User: The target is a DUF2188 domain-containing protein from Micrococcales: MPNYNVYKRGDEWVGERDDATRVSVIASTQAEAYDATRGILARQGGGEISLHGRDGAIRDKNTIAPGNDPRNIKG

The starting antibody Fv, with its heavy (HC) and light (LC) chains each numbered sequentially, is: VH: QVQLVQSGAEVKKPGSSVKVSCKASGYTSRTQTVSWVRQAPGQGLEYLGYILIKPGEQNYNDKFKGRVTITADKSTSTAYMELSSLRSEDTAVYYCARETDKSEDGFYYVWGQGTMVTVSS VL: DVVMTQSPLSLPVTLGQPASISCRSSQSLLSGLGFIELYWFQQRPGQSPRRLIYKASIRDSGVPDRFSGSGSGTDFTLKISRVEAEDVGVYYCMQTQHEPPTFGQGTKLEIK

Here is the predicted structure of the unmutated complex.
Amino acid sequence: MPNYNVYKRGDEWVGERDDATRVSVIASTQAEAYDATRGILARQGGGEISLHGRDGAIRDKNTIAPGNDPRNIKG
Amino acid sequence: QVQLVQSGAEVKKPGSSVKVSCKASGYTSRTQTVSWVRQAPGQGLEYLGYILIKPGEQNYNDKFKGRVTITADKSTSTAYMELSSLRSEDTAVYYCARETDKSEDGFYYVWGQGTMVTVSS
Amino acid sequence: DVVMTQSPLSLPVTLGQPASISCRSSQSLLSGLGFIELYWFQQRPGQSPRRLIYKASIRDSGVPDRFSGSGSGTDFTLKISRVEAEDVGVYYCMQTQHEPPTFGQGTKLEIK
């Protein structure tokens, strides 16, 4: 299953897969980056998100169900 | 258990630099964040900055901007903090810290043993 | 910088009795995702700090349940329901919502 990190990079927030060479999501806020990353994972058959705070430490790790609407995942 | 082992104590003259190492042993954290904090004798704690080892992103406390450099070598699981233009007020114990991966026991934060840096003329 | 103010600075406690430490921030610590960005640390004499609580109220793994954190907005409390001899040390709050992260000045807990 794919694993993503959502973390702060300079003045922006990014969603990046563990094995990727490029970020998948760039957003101005943590919430926007998280929501976009969750949507990508739901469409890719599910996976895991590690959500980082401003100090780089993990705030949460969430498993995302496959094929679900992001609103249903929040649910 | 996970341990962070720091380099030994240093005595430095004002105007010089110090580089403190912090090596992780016994764990495989995915967070890969190393934070640096210092504590002057008899004083409280003060944050210096952090590095995300992957992808190498750093963040520093503006108070130390231009004097602190935090780096890492993921092949050796070692982070470094270098403080330049040392002053007597930089005399402190310097700590590194890393968060461990969440497991069935949850998250916890591991600190190194501290490195005493004494700046005196 | 966000100022973190602890009280009391010195806290003598009888073994087995409760202890309560207050921490106040100069700005709200609520994140955009609804997390409260506050840690509590314990530093026993001669030792490195240890994180007790994150998100204001969630205990780190291995932290005894006699420690609890609470609060919202700018006012936070760490409680120890029954103080044990091993609880001697200095306790710090730390905010992680605003750059740079900042600590309170510490509260020294002693057994009287």

Reply: All structures and binding outcomes here come from prediction, not measurement.

User: Is HC Q32->Y/E104->K predicted to improve on the starting design?

Reply: Yes, it is a predicted improvement and becomes the working design. In CDR-H1, HC Q32 has no stable target contact, whereas tyrosine rests against target H52, a natural partner for an aromatic ring. HC position 104, in CDR-H3, makes no lasting contact with either side chain. That suggests the tyrosine matters, but the pair cannot separate its effect from the charge reversal.

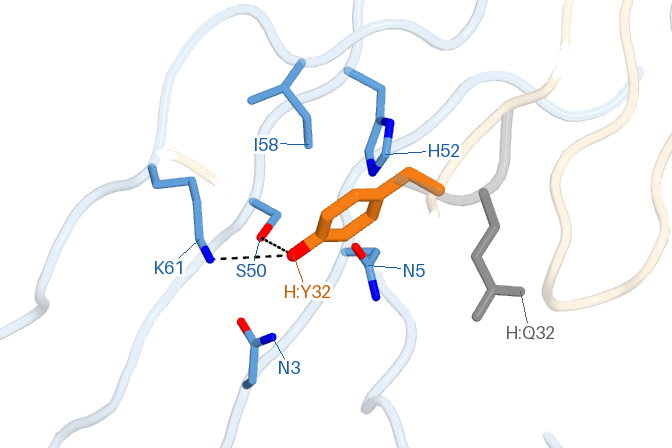
HC Q32->Y is shown with the old side chain in gray, the new one in orange, and target residues including N5, H52 and I58 in blue. Only one of the repeated predictions is pictured each time, with dashes for its possible hydrogen bonds; the text follows the consensus of the predictions, so the two can differ.

User: How would HC L52->M/LC G32->D change engagement with the target?

Reply: It strengthens predicted engagement, and both mutations carry forward. In CDR-H2, HC L52 lies against target Y7, while the longer, flexible methionine also reaches target H52. In CDR-L1, LC G32 only grazes target A31. Aspartate hydrogen-bonds to the backbone of target Q30 and A31 and packs against Q30, in a helical segment where exposed amides could suit a carboxylate.

Elsewhere, HC K54 gains a hydrogen bond to the target R17 backbone, and HC D101 loses its salt bridge with target K61. Either mutation, or both, could supply the benefit.

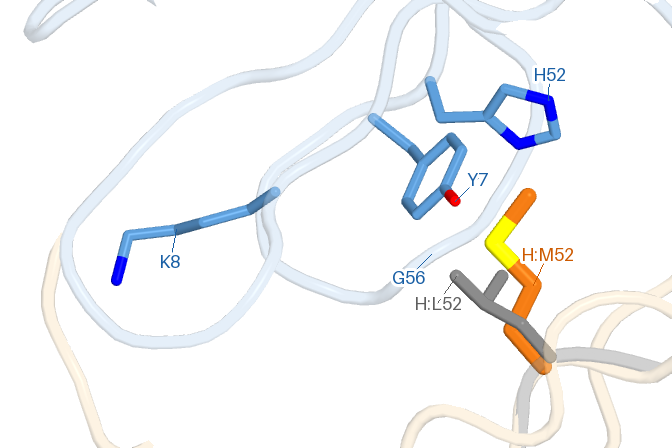
HC L52->M is shown with target Y7, K8, H52 and G56.

User: Is the expected effect of HC P55->F on affinity enhancing, neutral or detrimental?

Reply: Enhancing, by prediction, so it joins the working design. Proline at this CDR-H2 position touches only target Y7. Phenylalanine spreads across target N5, Y7 and E16, all on strands, and a broad ring plausibly covers that surface better. HC F107 also gains contact with target D60, although some contacts disappear, including HC T31 against target N5 and the HC K54 bond to target R17.

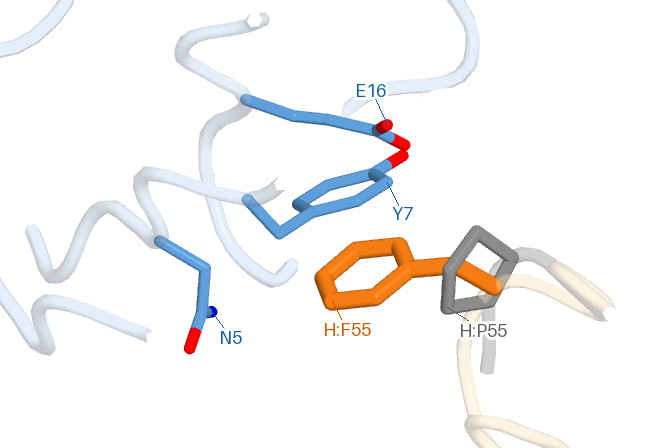
HC P55->F is shown with target N5, Y7 and E16.

User: Is HC F55->L/LC D32->Q predicted to improve on the working design?

Reply: No, it is a predicted step backward and is not kept. HC L55 still meets target N5 and Y7 but no longer reaches E16. LC Q32 retains the hydrogen bond to the target Q30 backbone and touches T29, but lacks the bonds that aspartate makes to target T29 and the A31 backbone in the working design. Both sites lose interactions, so neither can take the blame alone.

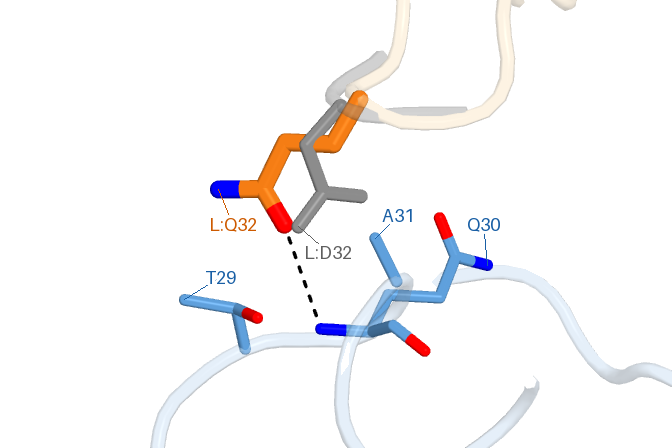
LC D32->Q is shown with target T29, Q30 and A31.

User: What would HC T33->G do to engagement?

Reply: It greatly weakens modelled engagement, so threonine stays. HC T33, in CDR-H1, sits against target G56 and hydrogen-bonds to its backbone, while glycine barely reaches it. The surroundings rearrange too: HC S35 and Y47 pick up target D55, and HC Y50 shifts its hydrogen bond from the backbone of target R54 to that of K8. Threonine probably helps position this target loop, and glycine may also loosen the antibody's own backbone.

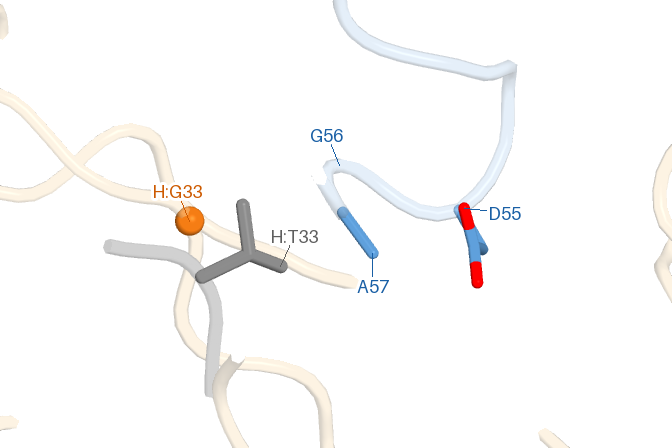
HC T33->G is shown with target D55, G56 and A57.

User: How would you classify the effect of HC F55->E/LC Y39->D on affinity?

Reply: Strongly detrimental in the prediction, and neither mutation is kept. HC E55 holds on to target Y7, loses N5 and E16 packing, and brings negative charge near target E16 and D18. In CDR-L1, LC Y39 hydrogen-bonds to target D55 and R59 and leans on R59. Aspartate replaces all that with a salt bridge to R59. Repulsion and lost packing plausibly outweigh the new charge pair, though each mutation's share is unresolved.

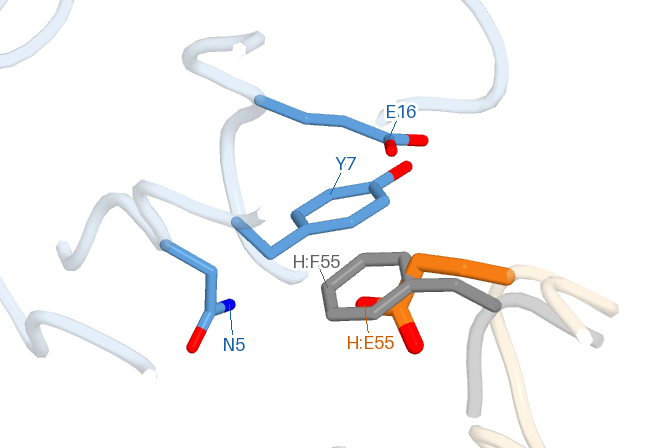
HC F55->E is shown with target N5, Y7 and E16.

User: Would LC E37->W/Y39->E be an improvement on the working design?

Reply: No, it is a large predicted step backward, and the working design stands. Both CDR-L1 positions face target R59. Tryptophan preserves the packing of LC E37 but gives up its salt bridge. LC E39 forms a salt bridge there instead, while losing tyrosine's hydrogen bonds to target D55 and R59. Several more distant hydrogen bonds also vanish. The site seems to need a particular arrangement of partners, beyond simply a nearby negative charge, although tryptophan's bulk could contribute.

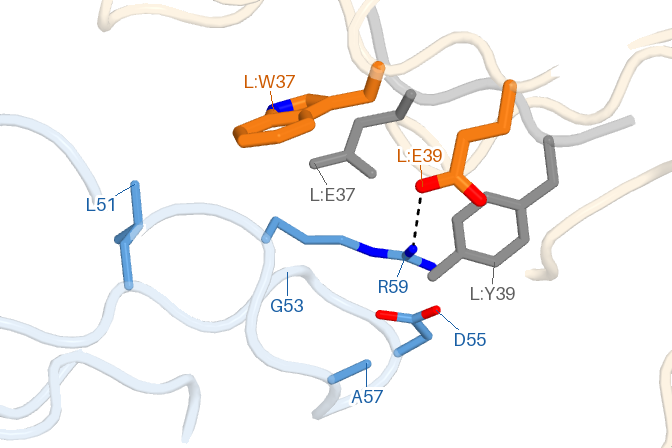
LC E37->W/Y39->E is shown with target residues including L51, D55 and R59.

User: How would HC F55->E alone change engagement?

Reply: It weakens predicted engagement, so phenylalanine remains. Glutamate touches target Y7 but gives up the ring's contacts with N5 and E16, supporting the idea that broad coverage matters here. The setback is smaller than when LC Y39->D accompanies it, which suggests that replacing that tyrosine carries its own cost.

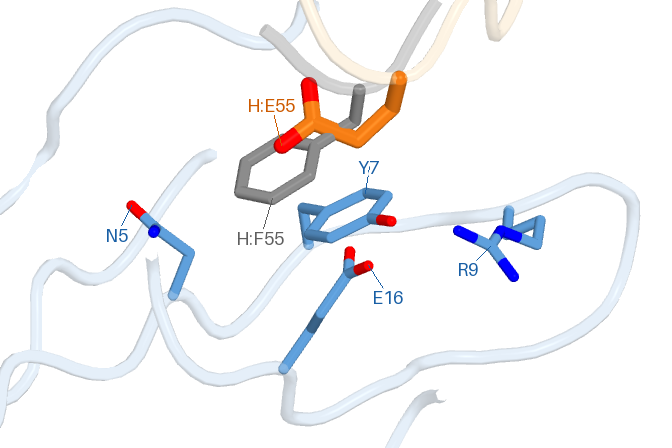
HC F55->E is shown with target N5, Y7, R9 and E16.

User: Is HC E57->F expected to be enhancing, neutral or detrimental for affinity?

Reply: Neutral, as computed, and it is not adopted. HC E57, in CDR-H2, lies along target R9 and hydrogen-bonds to the G10 backbone. Phenylalanine keeps the R9 contact but cannot make that bond. Either the bond contributes little, or a ring against arginine compensates for it.

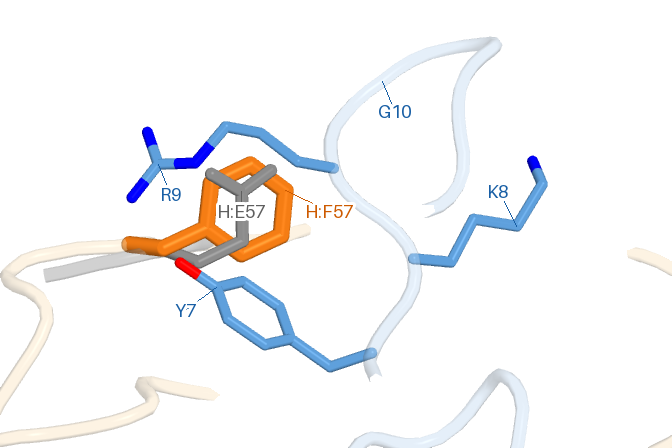
HC E57->F is shown with target Y7, K8, R9 and G10.

User: Is the HC Y50->L mutant predicted to do better than the working design?

Reply: No, it is predicted to do worse, so tyrosine stays. HC Y50, in CDR-H2, covers target D55 and G56 and hydrogen-bonds to the R54 backbone. Leucine, shorter and without a hydroxyl, retains only the D55 contact. Packing also fades between HC E99 and target I58, and between HC F107 and target D60. Tyrosine's reach and polar tip appear to suit this loop.

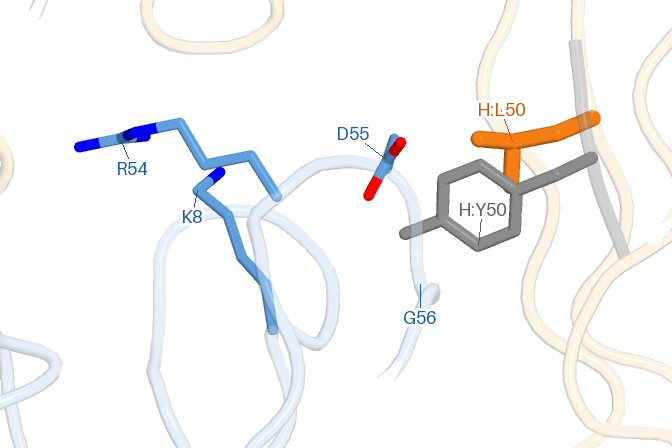
HC Y50->L is shown with target K8, R54, D55 and G56.

User: How would engagement respond to HC Y50->I/F55->Y?

Reply: It weakens in the model, and the mutant is set aside. HC Y55 covers target N5, Y7 and E16, as phenylalanine does. HC I50 touches target G56 and A57 but loses D55 and the bond to the R54 backbone. HC T33 also lets go of target G56, while CDR-H3 gains hydrogen bonds to target K61. Given the leucine result, HC position 50 is the likelier cause, but tyrosine at HC 55 is not tested alone.

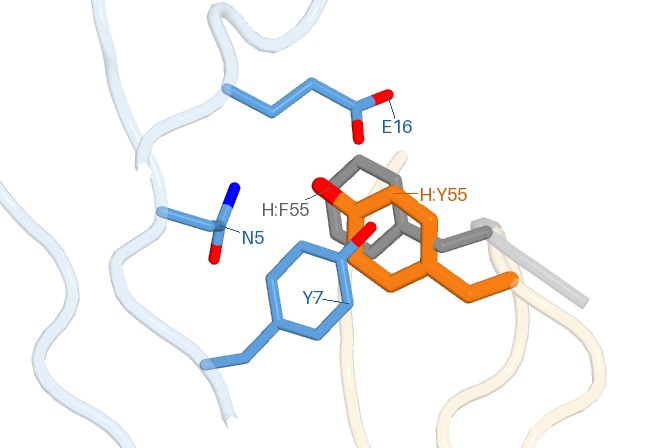
HC F55->Y is shown with target N5, Y7 and E16.

User: Classify the effect of LC P101->F on affinity: enhancing, neutral or detrimental?

Reply: Enhancing, according to the prediction, and it enters the working design. LC P101, in CDR-L3, has no persistent target contact. Phenylalanine reaches target R54 and D55, on the loop that HC Y50 already holds. The larger side chain probably fills unused space beside that loop, outweighing the loss of contact between HC F107 and target D60.

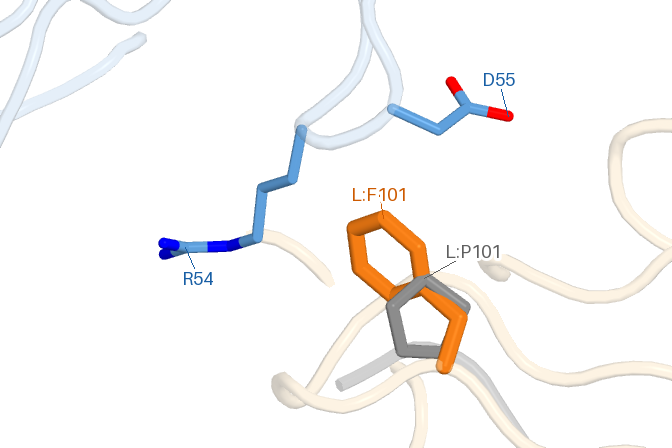
LC P101->F is shown with target R54 and D55.

User: Is LC S31->D/T96->V expected to be an improvement?

Reply: No, it is predicted to be roughly equal and is not carried forward. LC S31, in CDR-L1, merely brushes target Q30, and aspartate likewise only skims Q30 and R54. In CDR-L3, valine has much the same shape as LC T96 and keeps its contact with target D55, but loses the hydrogen bond to target R59. LC Q97 meanwhile trades its backbone hydrogen bond to target R54 for a side-chain bond and packing. These changes may be minor or may offset each other.

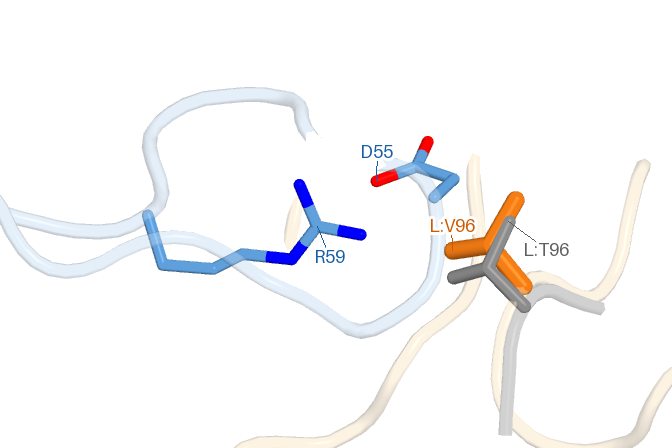
LC T96->V is shown with target D55 and R59.

User: How would HC E99->T change engagement?

Reply: It leaves predicted engagement about the same, so glutamate stays. HC E99, in CDR-H3, contacts target A57 and I58 and hydrogen-bonds to the I58 backbone. Threonine keeps only A57, while HC F107 regains target D60. That could be compensation, but the contacts do not clearly explain the tolerance.

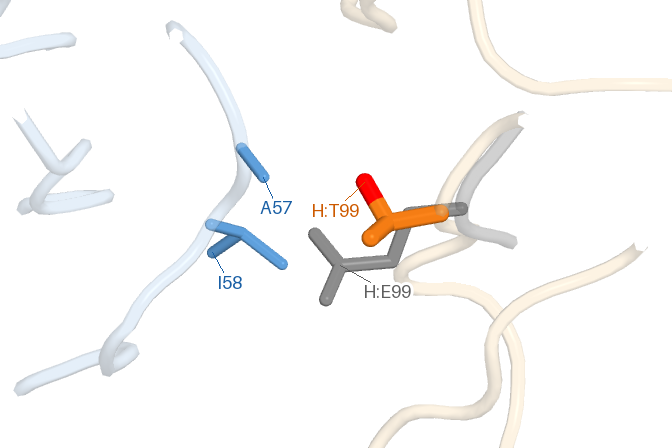
HC E99->T is shown with target A57 and I58.

User: How would you classify HC R30->K/D105->N for affinity?

Reply: Neutral in the prediction, leaving the working design unchanged. HC R30, in CDR-H1, now only grazes target D18, and lysine finds no regular partner. HC position 105, in CDR-H3, has none as either aspartate or asparagine. Little effect is consistent with conservative changes outside the main contact area.

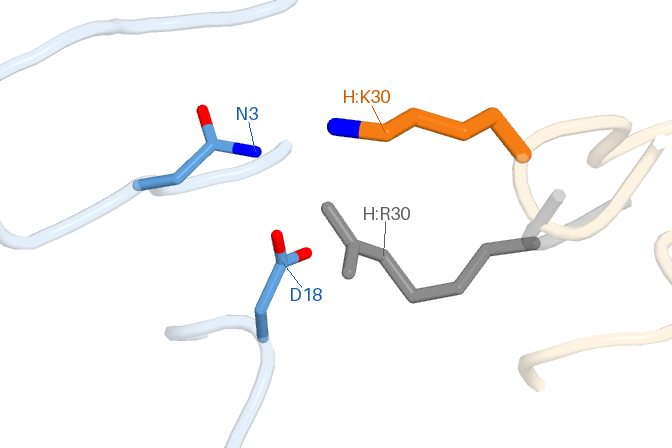
HC R30->K is shown with target N3 and D18.

User: Which design comes out best overall?

Reply: The design carrying HC Q32->Y/L52->M/P55->F/E104->K and LC G32->D/P101->F is predicted to be far better than the start, with a confidently modelled interface.

Its sequence is: VH: QVQLVQSGAEVKKPGSSVKVSCKASGYTSRTYTVSWVRQAPGQGLEYLGYIMIKFGEQNYNDKFKGRVTITADKSTSTAYMELSSLRSEDTAVYYCARETDKSKDGFYYVWGQGTMVTVSS VL: DVVMTQSPLSLPVTLGQPASISCRSSQSLLSDLGFIELYWFQQRPGQSPRRLIYKASIRDSGVPDRFSGSGSGTDFTLKISRVEAEDVGVYYCMQTQHEPFTFGQGTKLEIK

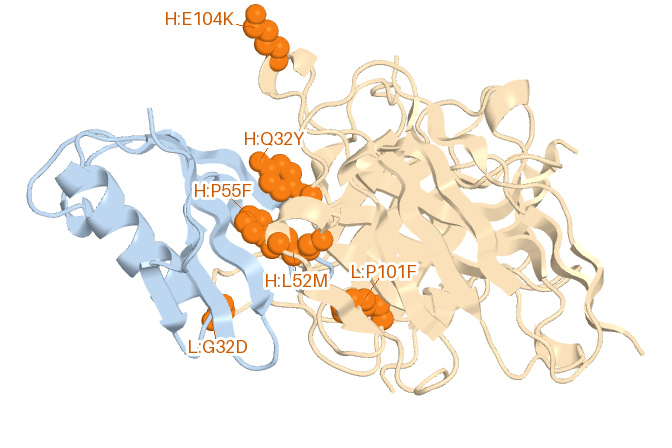
The whole final complex is shown with the target in pale blue, the antibody in pale orange, and side chains that differ from the start as orange spheres.

User: What does this target want from a binder?

Reply: The predictions favor a close fit around target R54 through R59. That means threonine at HC 33 and tyrosine at HC 50 to bond with the loop's backbone, phenylalanine at LC 101 against R54 and D55, and acidic LC E37 with aromatic LC Y39 around R59.

They also favor a broad ring at HC 55 over target N5, Y7 and E16. Tyrosine at HC 32 and methionine at HC 52 beside target H52, and aspartate at LC 32 beside target Q30 and A31, look useful too, though that evidence comes from paired mutations.

HC 30, 57, 99 and 105 and LC 31 and 96 tolerate the replacements tried. The predictions argue against removing the HC 33 side chain, putting a branched aliphatic residue at HC 50 or glutamate at HC 55, and trading the network around target R59 for a lone salt bridge.